The starting design is a 63-residue, three-helix minibinder that lies against a largely helical face of a HEAT repeat domain-containing protein. All structures and binding effects described here are inferred by computation, and none has been observed experimentally.

Target sequence: MVNIGEDRELLKELREITKNKEIWNVVINEVAAKLNENHSDDVKAKVLWLLGEMGLNHPLEVEKYVADIASYLHDDCSKLRERSVNALGRIGRADKHLIVPYLDKIMEMRKNNVEFVFIA

Starting binder: MEELREIVTKYLEKLRNGEADEKEKEKFFDEVREAFSRNGGSESDLEAFLDIMDVIFDYFTNQ

The two are predicted to dock like this:
């Protein structure tokens, strides 16, 4: 069960991590673990976004979490599907080979679900 | 939104057929930027969208 108060604290924590890029390489594991924990879609969306940014700067450290990120390409929530695609795009900008296995699915999503890209 | 889907679909078809070069990519990127602007898309969402499209272009053209 997701607690709204816990969501707010987690979102605050994620915003502080976002501001402190100098620690990204050491906190990637803690951020990524939240994808496999029972958190709200809002928390997971922020985590996906942050992992994309972290992967752009530290692709080797994010590499082992690419499959976890990509599992959200199939999520029931459209916001999480879009954040997953965006995160993979940021990672792929740094190292395209990390996302090659998912390109066909991403292209399918871009043809069929482009209108969801603006859902906040 | 139907507009953006059409733009993307046509571009991806050109890529798969080997008919898209750097000039076609830049034309596509400009079309996407315009569509994001008209629909109120954020700059962050636009950048991420273009990043994945750039990777797809590289995959089909530079292997």
């Amino acid at each position: 069960m997701v607690n709204i108060g816990e969501d707010r604290e987690l979102l605050k924590e994620l915003r502080e991590i976002t501001k402190n890029k100098e620690i990204w390489n050491v906190v990637i594991n803690e951020v990524a673990a939240k994808l496999n924990e029972n958190h709200s879609d809002d928390v997971k969306a922020k985590v996906l976004w942050l992992l994309g940014e972290m992967g752009l700067n530290h692709p080797l450290e994010v590499e082992k979490y690419v499959a976890d990120i990509a599992s959200y390409l199939h999520d029931d929530c459209s916001k999480l599907r879009e954040r997953s695609v965006n995160a993979l795009g940021r990672i792929g900008r740094a190292d395209k080979h990390l996302i090659v296995p998912y390109l066909d699915k991403i292209m399918e999503m871009r043809k069929n679900n482009v209108e969801f890209v603006f859902i906040a | 939104m139907e507009e953006l889907r059409e733009i993307v679909t046509k571009y991806l078809e050109k890529l798969r057929n080997g008919e898209a070069d750097e000039k076609e990519k830049e034309k596509f990127f400009d079309e996407v930027r315009e569509a994001f602007s008209r629909n109120g898309g954020s700059e962050s969402d636009l950048e991420a969208f273009l990043d994945i499209m750039d990777v797809i272009f590289d995959y089909f053209t530079n292997q």

The binder's helices 1 and 3 make most of the contacts. On helix 3, I52, V55, I56, Y59 and F60 cover a mostly nonpolar patch that includes target G89, I99, L103, I106 and M107, while E47 and D51 form salt bridges to target arginines. Helix 1 runs along target M107, R110, K111 and V114. Every edit is made to the binder, and each variant is compared with the baseline, the best design so far.

## Variant 1: L4I and F49D

Together, L4I and F49D are predicted to be damaging. In the baseline, L4 on helix 1 touches target V114, and F49 on helix 3 lies against target R110. The variant cannot be placed reliably. Aspartate could in principle pair with arginine, but may be a poor substitute for a broad aromatic surface. Either edit could be responsible.

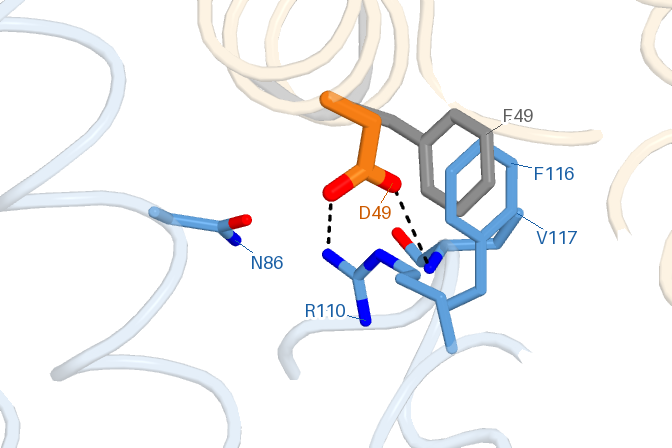
F49D near target N86, R110, F116 and V117, with the old side chain gray, the new one orange and target residues blue. Dashes in these pictures mark polar contacts in a single prediction; only those that persist from model to model count as bonds in the text.

## Variant 2: L12A

L12A is expected to reduce affinity. On helix 1, L12 rests against target M107 and K111. Shortening it to a methyl group plausibly removes packing that this baseline needs, although there is no dependable model of the new contacts.

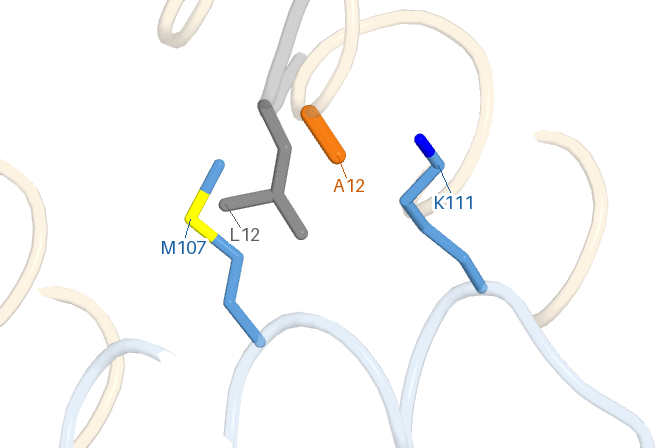
L12A beside target M107 and K111.

## Variant 3: L12D and S44F

The calculation disfavors L12D with S44F. The first puts a charge where leucine met target M107 and K111. The second puts a bulky ring on helix 3, where serine only grazed target W49. The binding arrangement becomes uncertain, and the two effects cannot be separated.

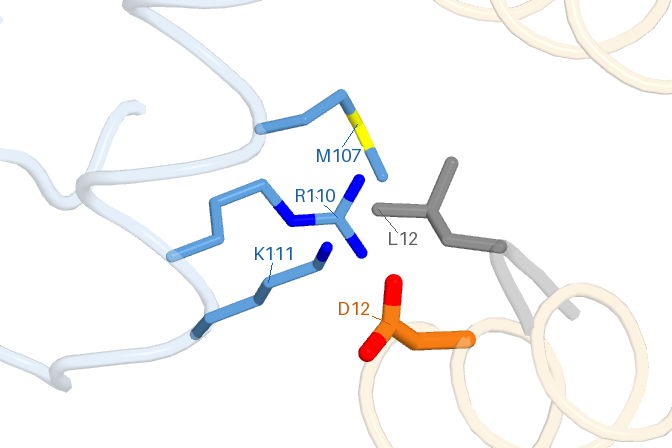
L12D near target M107, R110 and K111.

## Variant 4: L4F

L4F is predicted to be tolerated, with no clear gain. The ring contacts target F118 in place of V114, and binder M53 picks up target R110. One nonpolar contact seems to stand in for another, and the baseline keeps L4.

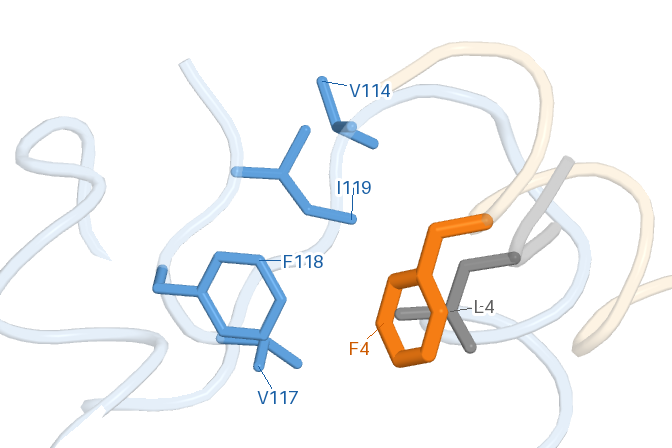
L4F among target V114, V117, F118 and I119.

## Variant 5: I52V

I52V leaves expected affinity about the same and is not adopted. In the middle of helix 3, isoleucine reaches target G89 and I106. Valine, one carbon smaller, keeps only G89, suggesting that this site can accept a slightly smaller branched side chain.

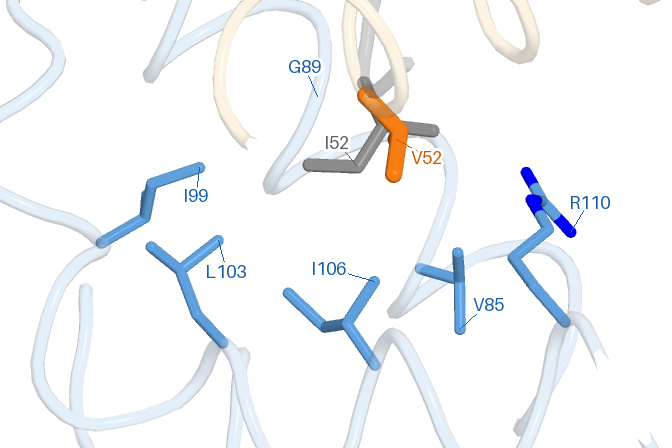
I52V with surrounding target residues, including G89 and I106.

## Variant 6: R16E

R16E is predicted to be advantageous. On helix 1, R16 forms a salt bridge with target D104 but also sits close to the positive charge of target K111. Glutamate gives up D104, pairs with K111 and preserves contact with target M107. Binder M53 also gains target R110. Turning a repulsion into an attraction is the likely benefit, and R16E enters the baseline.

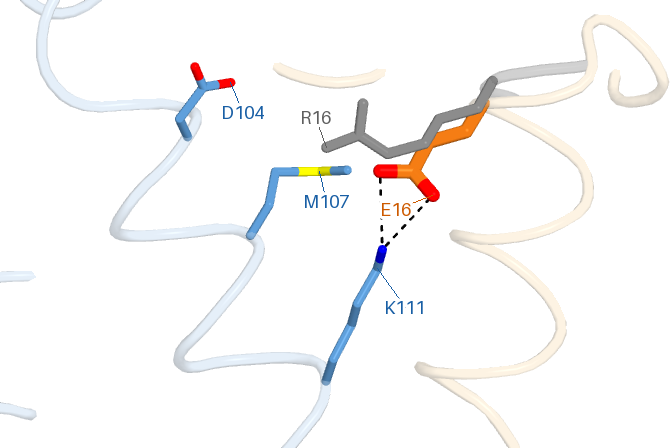
R16E near target D104, M107 and K111.

## Variant 7: D51N and F60Y

With D51N and F60Y, the design is expected to be a much weaker binder. Baseline D51 bridges to both target R90 and R93, while F60 lies on target M107. Asparagine removes the charge behind those bridges, and tyrosine adds a hydroxyl at a nonpolar contact. Either could hurt, and no reliable complex emerges to distinguish them.

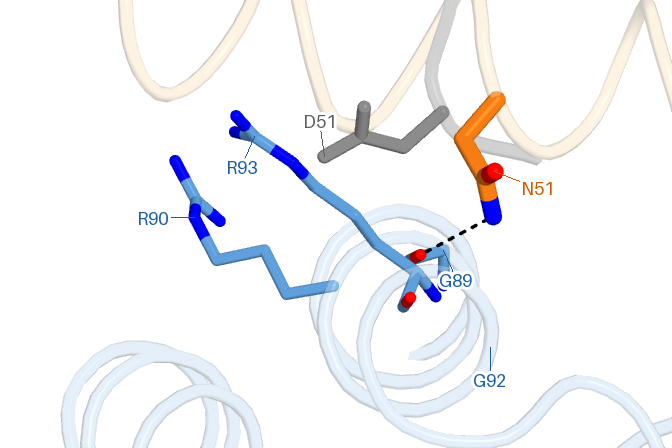
D51N beside target G89, R90, G92 and R93.

## Variant 8: R5H and S44N

R5H with S44N is favored by the calculation. On helix 1, R5 merely brushes target K111 through V114, whereas H5 hydrogen-bonds to the backbone of K111. In this baseline S44 already hydrogen-bonds to target W49. Asparagine retains that bond, packs against the ring and adds a bond to target E53.

The new polar contacts may outweigh the loss of packing between binder N39 and target F118. Both edits are carried forward, their separate contributions unknown.

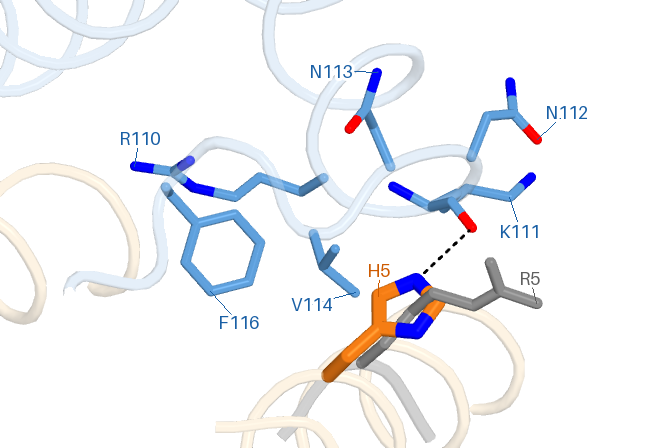
R5H alongside target R110 through V114 and F116.

## Variant 9: I56L

I56L is expected to enhance affinity. This helix 3 side chain switches its contact from target M107 to L103. Leucine has the same size as isoleucine but branches farther from the backbone, which may suit the patch better, and it generally favors helices more. L56 joins the baseline.

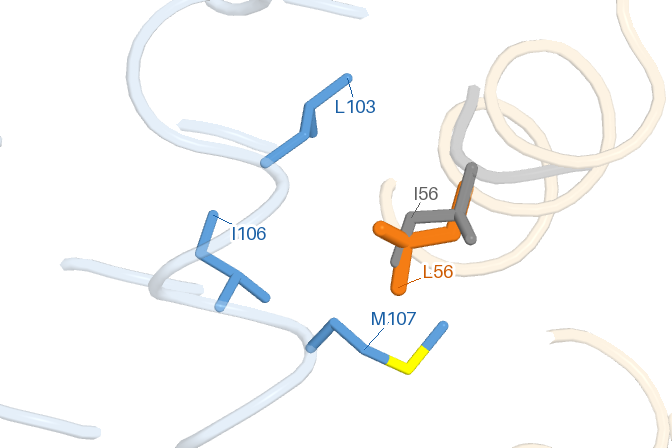
I56L facing target L103, I106 and M107.

## Variant 10: L4Q and N44M

The pairing of L4Q and N44M is inferior by the score. L4, which now rests on target V117 and I119, becomes a polar residue touching target F118. Methionine at binder position 44 still contacts target W49 but loses the hydrogen bonds to W49 and E53.

Binder L12 gains target K111, but binder M1 and N39 leave target I119, and a salt bridge from binder D45 to target R83 disappears. Lost polar contacts are a plausible cost, though neither edit is isolated.

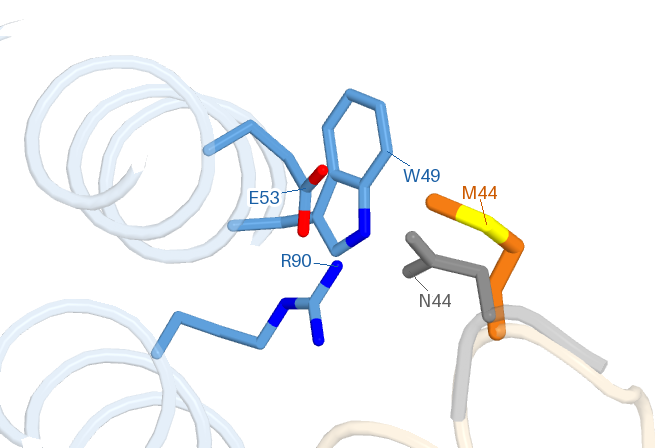
N44M near target W49, E53 and R90.

## Variant 11: L56V

L56V is predicted to be severely damaging. Valine touches target M107 in place of L103, as isoleucine did. Both branch right beside the backbone and both fare worse than leucine, which suggests that reaching L103 matters. Valine's smaller volume may add to the penalty.

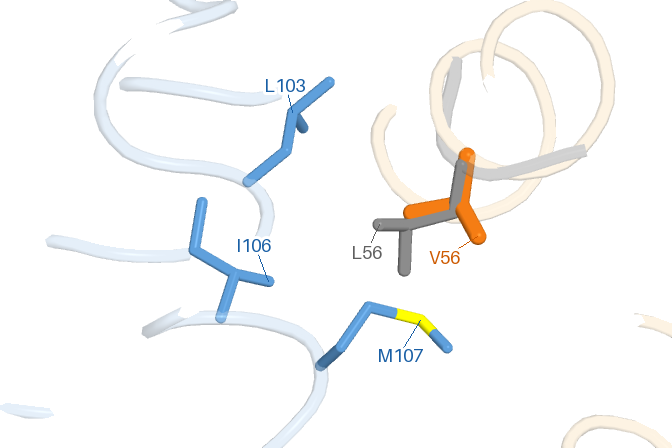
L56V facing target L103, I106 and M107.

## Variant 12: Y59Q

The calculation strongly disfavors Y59Q. Near the end of helix 3, Y59 joins L56 in covering target L103. A flexible, polar glutamine probably cannot replace the ring's packing surface, though the variant's placement is too uncertain to show this.

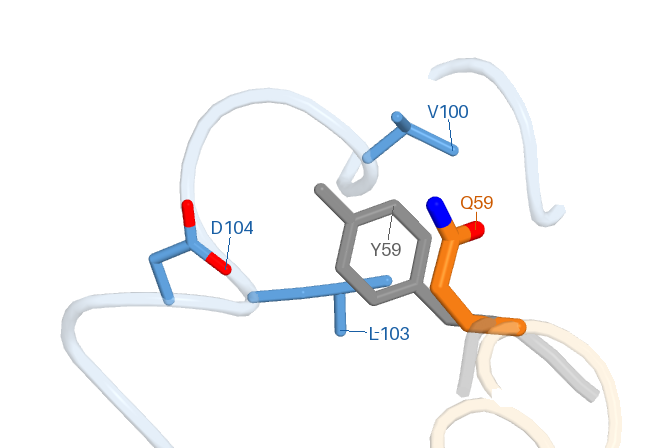
Y59Q beside target V100, L103 and D104.

## Variant 13: N44H

N44H is expected to give a weaker binder. Like asparagine, histidine hydrogen-bonds to target W49 and E53 and lies against W49, so the local contacts do not explain the result. Farther away, packing shifts from target I119 toward V114 and F118, and binder D45 loses its bridge to target R83, which may contribute.

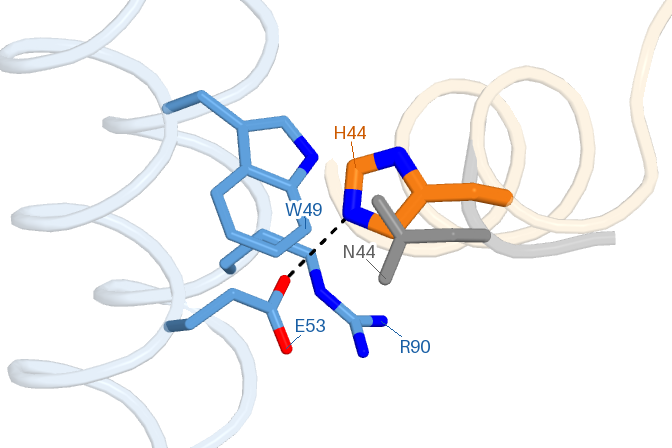
N44H near target W49, E53 and R90.

## Variant 14: I52R

I52R is far inferior by the score. In the baseline, I52 fits against target V85, G89 and I106. The variant has no trustworthy docked structure, but a long, charged side chain would probably crowd this nonpolar site and be costly to bury.

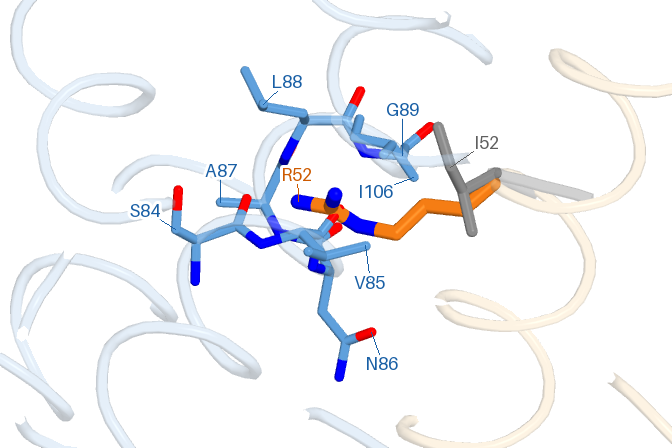
I52R laid onto the baseline pose, near target S84 through G89 and I106.

## Variant 15: L4F and L12A

Combining L4F with L12A is expected to produce a stronger binder. F4 contacts target V114, where leucine met V117 and I119. A12 touches target R110 and K111, where leucine met M107 and R110. Binder H5 and V8 also gain target V114, and V8 gains target R110, while binder N39 loses target I119. Both edits pass into the baseline.

On the starting design, L4F alone was neutral and L12A alone was disfavored. A larger residue at one position and a smaller one at the other may let helix 1 settle differently, or the edits adopted in between may have changed what fits. An edit's effect depends on the sequence around it.

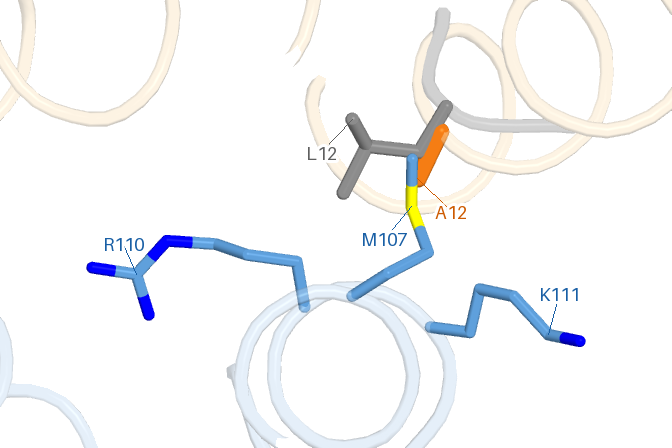
L12A near target M107, R110 and K111.

## Variant 16: A48S

A48S comes out about level by the score. On helix 3, serine keeps alanine's contacts with target N86 and R90 and adds a hydrogen bond to R90. That bond may only repay the cost of taking a hydroxyl out of water. The baseline retains A48.

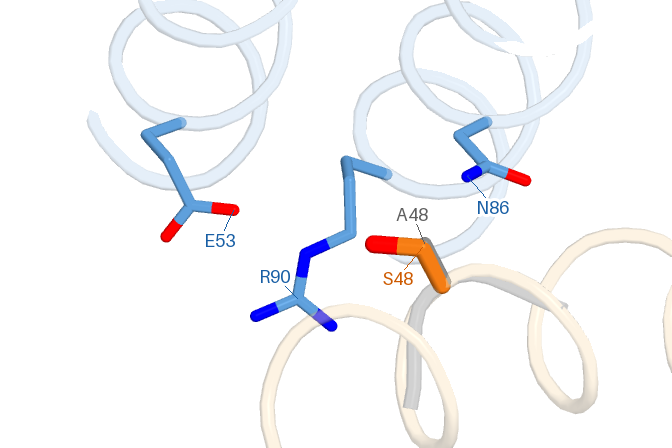
A48S beside target E53, N86 and R90.

## Variant 17: H5I and V8L

H5I and V8L together are expected to reduce affinity sharply. In the baseline both positions contact target V114, and V8 also meets target R110. In the variant the binder shifts, leaving I5 against target N113 and L8 scarcely reaching target I106.

Binder F4, A12 and L15 lose target V114, K111 and M107 respectively, and new contacts with target M107 and V100 apparently do not compensate. The pair seems to unseat helix 1, though either edit might drive this.

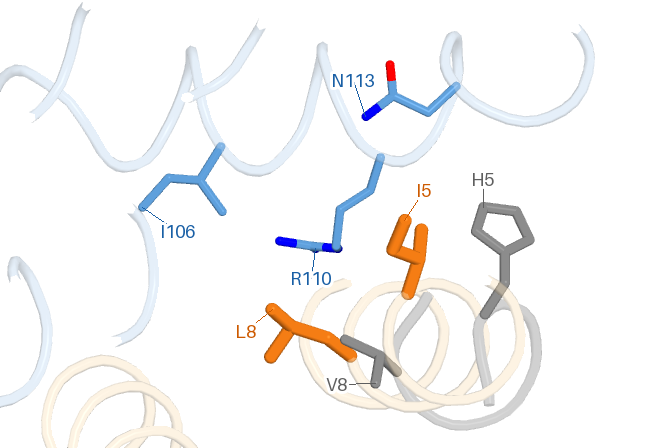
H5I and V8L near target I106, R110 and N113, with the old binder laid onto the new pose.

## Variant 18: G40M and I52Y

G40M with I52Y is predicted to be highly damaging. Binder G40 sits in a loop without lasting target contact, while I52 occupies the site at target V85, G89 and I106. The calculation cannot settle on a bound arrangement. Tyrosine may be too large, as arginine seemed to be, but losing a flexible glycine could also strain the loop.

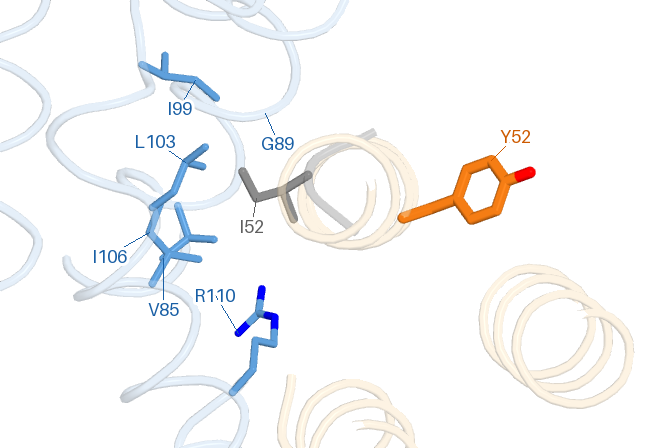
I52Y laid onto the baseline pose, among target residues including V85, G89 and I106.

## The final design and what the target wants

The best design is variant 15, which carries L4F, R5H, L12A, R16E, S44N and I56L. It is far superior to the start by the score, and its interface is predicted with confidence.

Final binder: MEEFHEIVTKYAEKLENGEADEKEKEKFFDEVREAFSRNGGSENDLEAFLDIMDVLFDYFTNQ

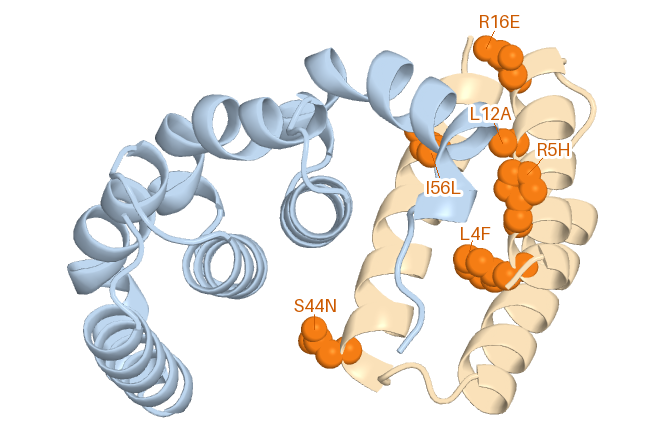
The final complex, with the target pale blue, the binder pale orange and side chains that differ from the start as orange spheres.

The predictions favor a nonpolar core on binder helix 3. Position 52 suits isoleucine or valine over target G89, while leucine at 56 and an aromatic ring at 59 cover target L103. Binder F49, V55 and F60 extend this packing, though none is tested alone.

Around that core, they favor complementary polar groups: binder E16 opposite target K111, and acidic residues at 47, 51 and 58 facing target R90, R93 and K96. At binder position 44, asparagine hydrogen-bonds to target W49 and is preferred over histidine. On helix 1, the favored combination puts F4 and H5 against target V114, with the smaller V8 and A12 along target R110.

The predictions argue against bulk or charge at binder position 52, a shorter side chain at 56 and loss of the ring at 59. Less certainly, since these edits came in pairs, they discourage neutralizing D51, placing aspartate at 12 or 49, and enlarging V8 while replacing H5.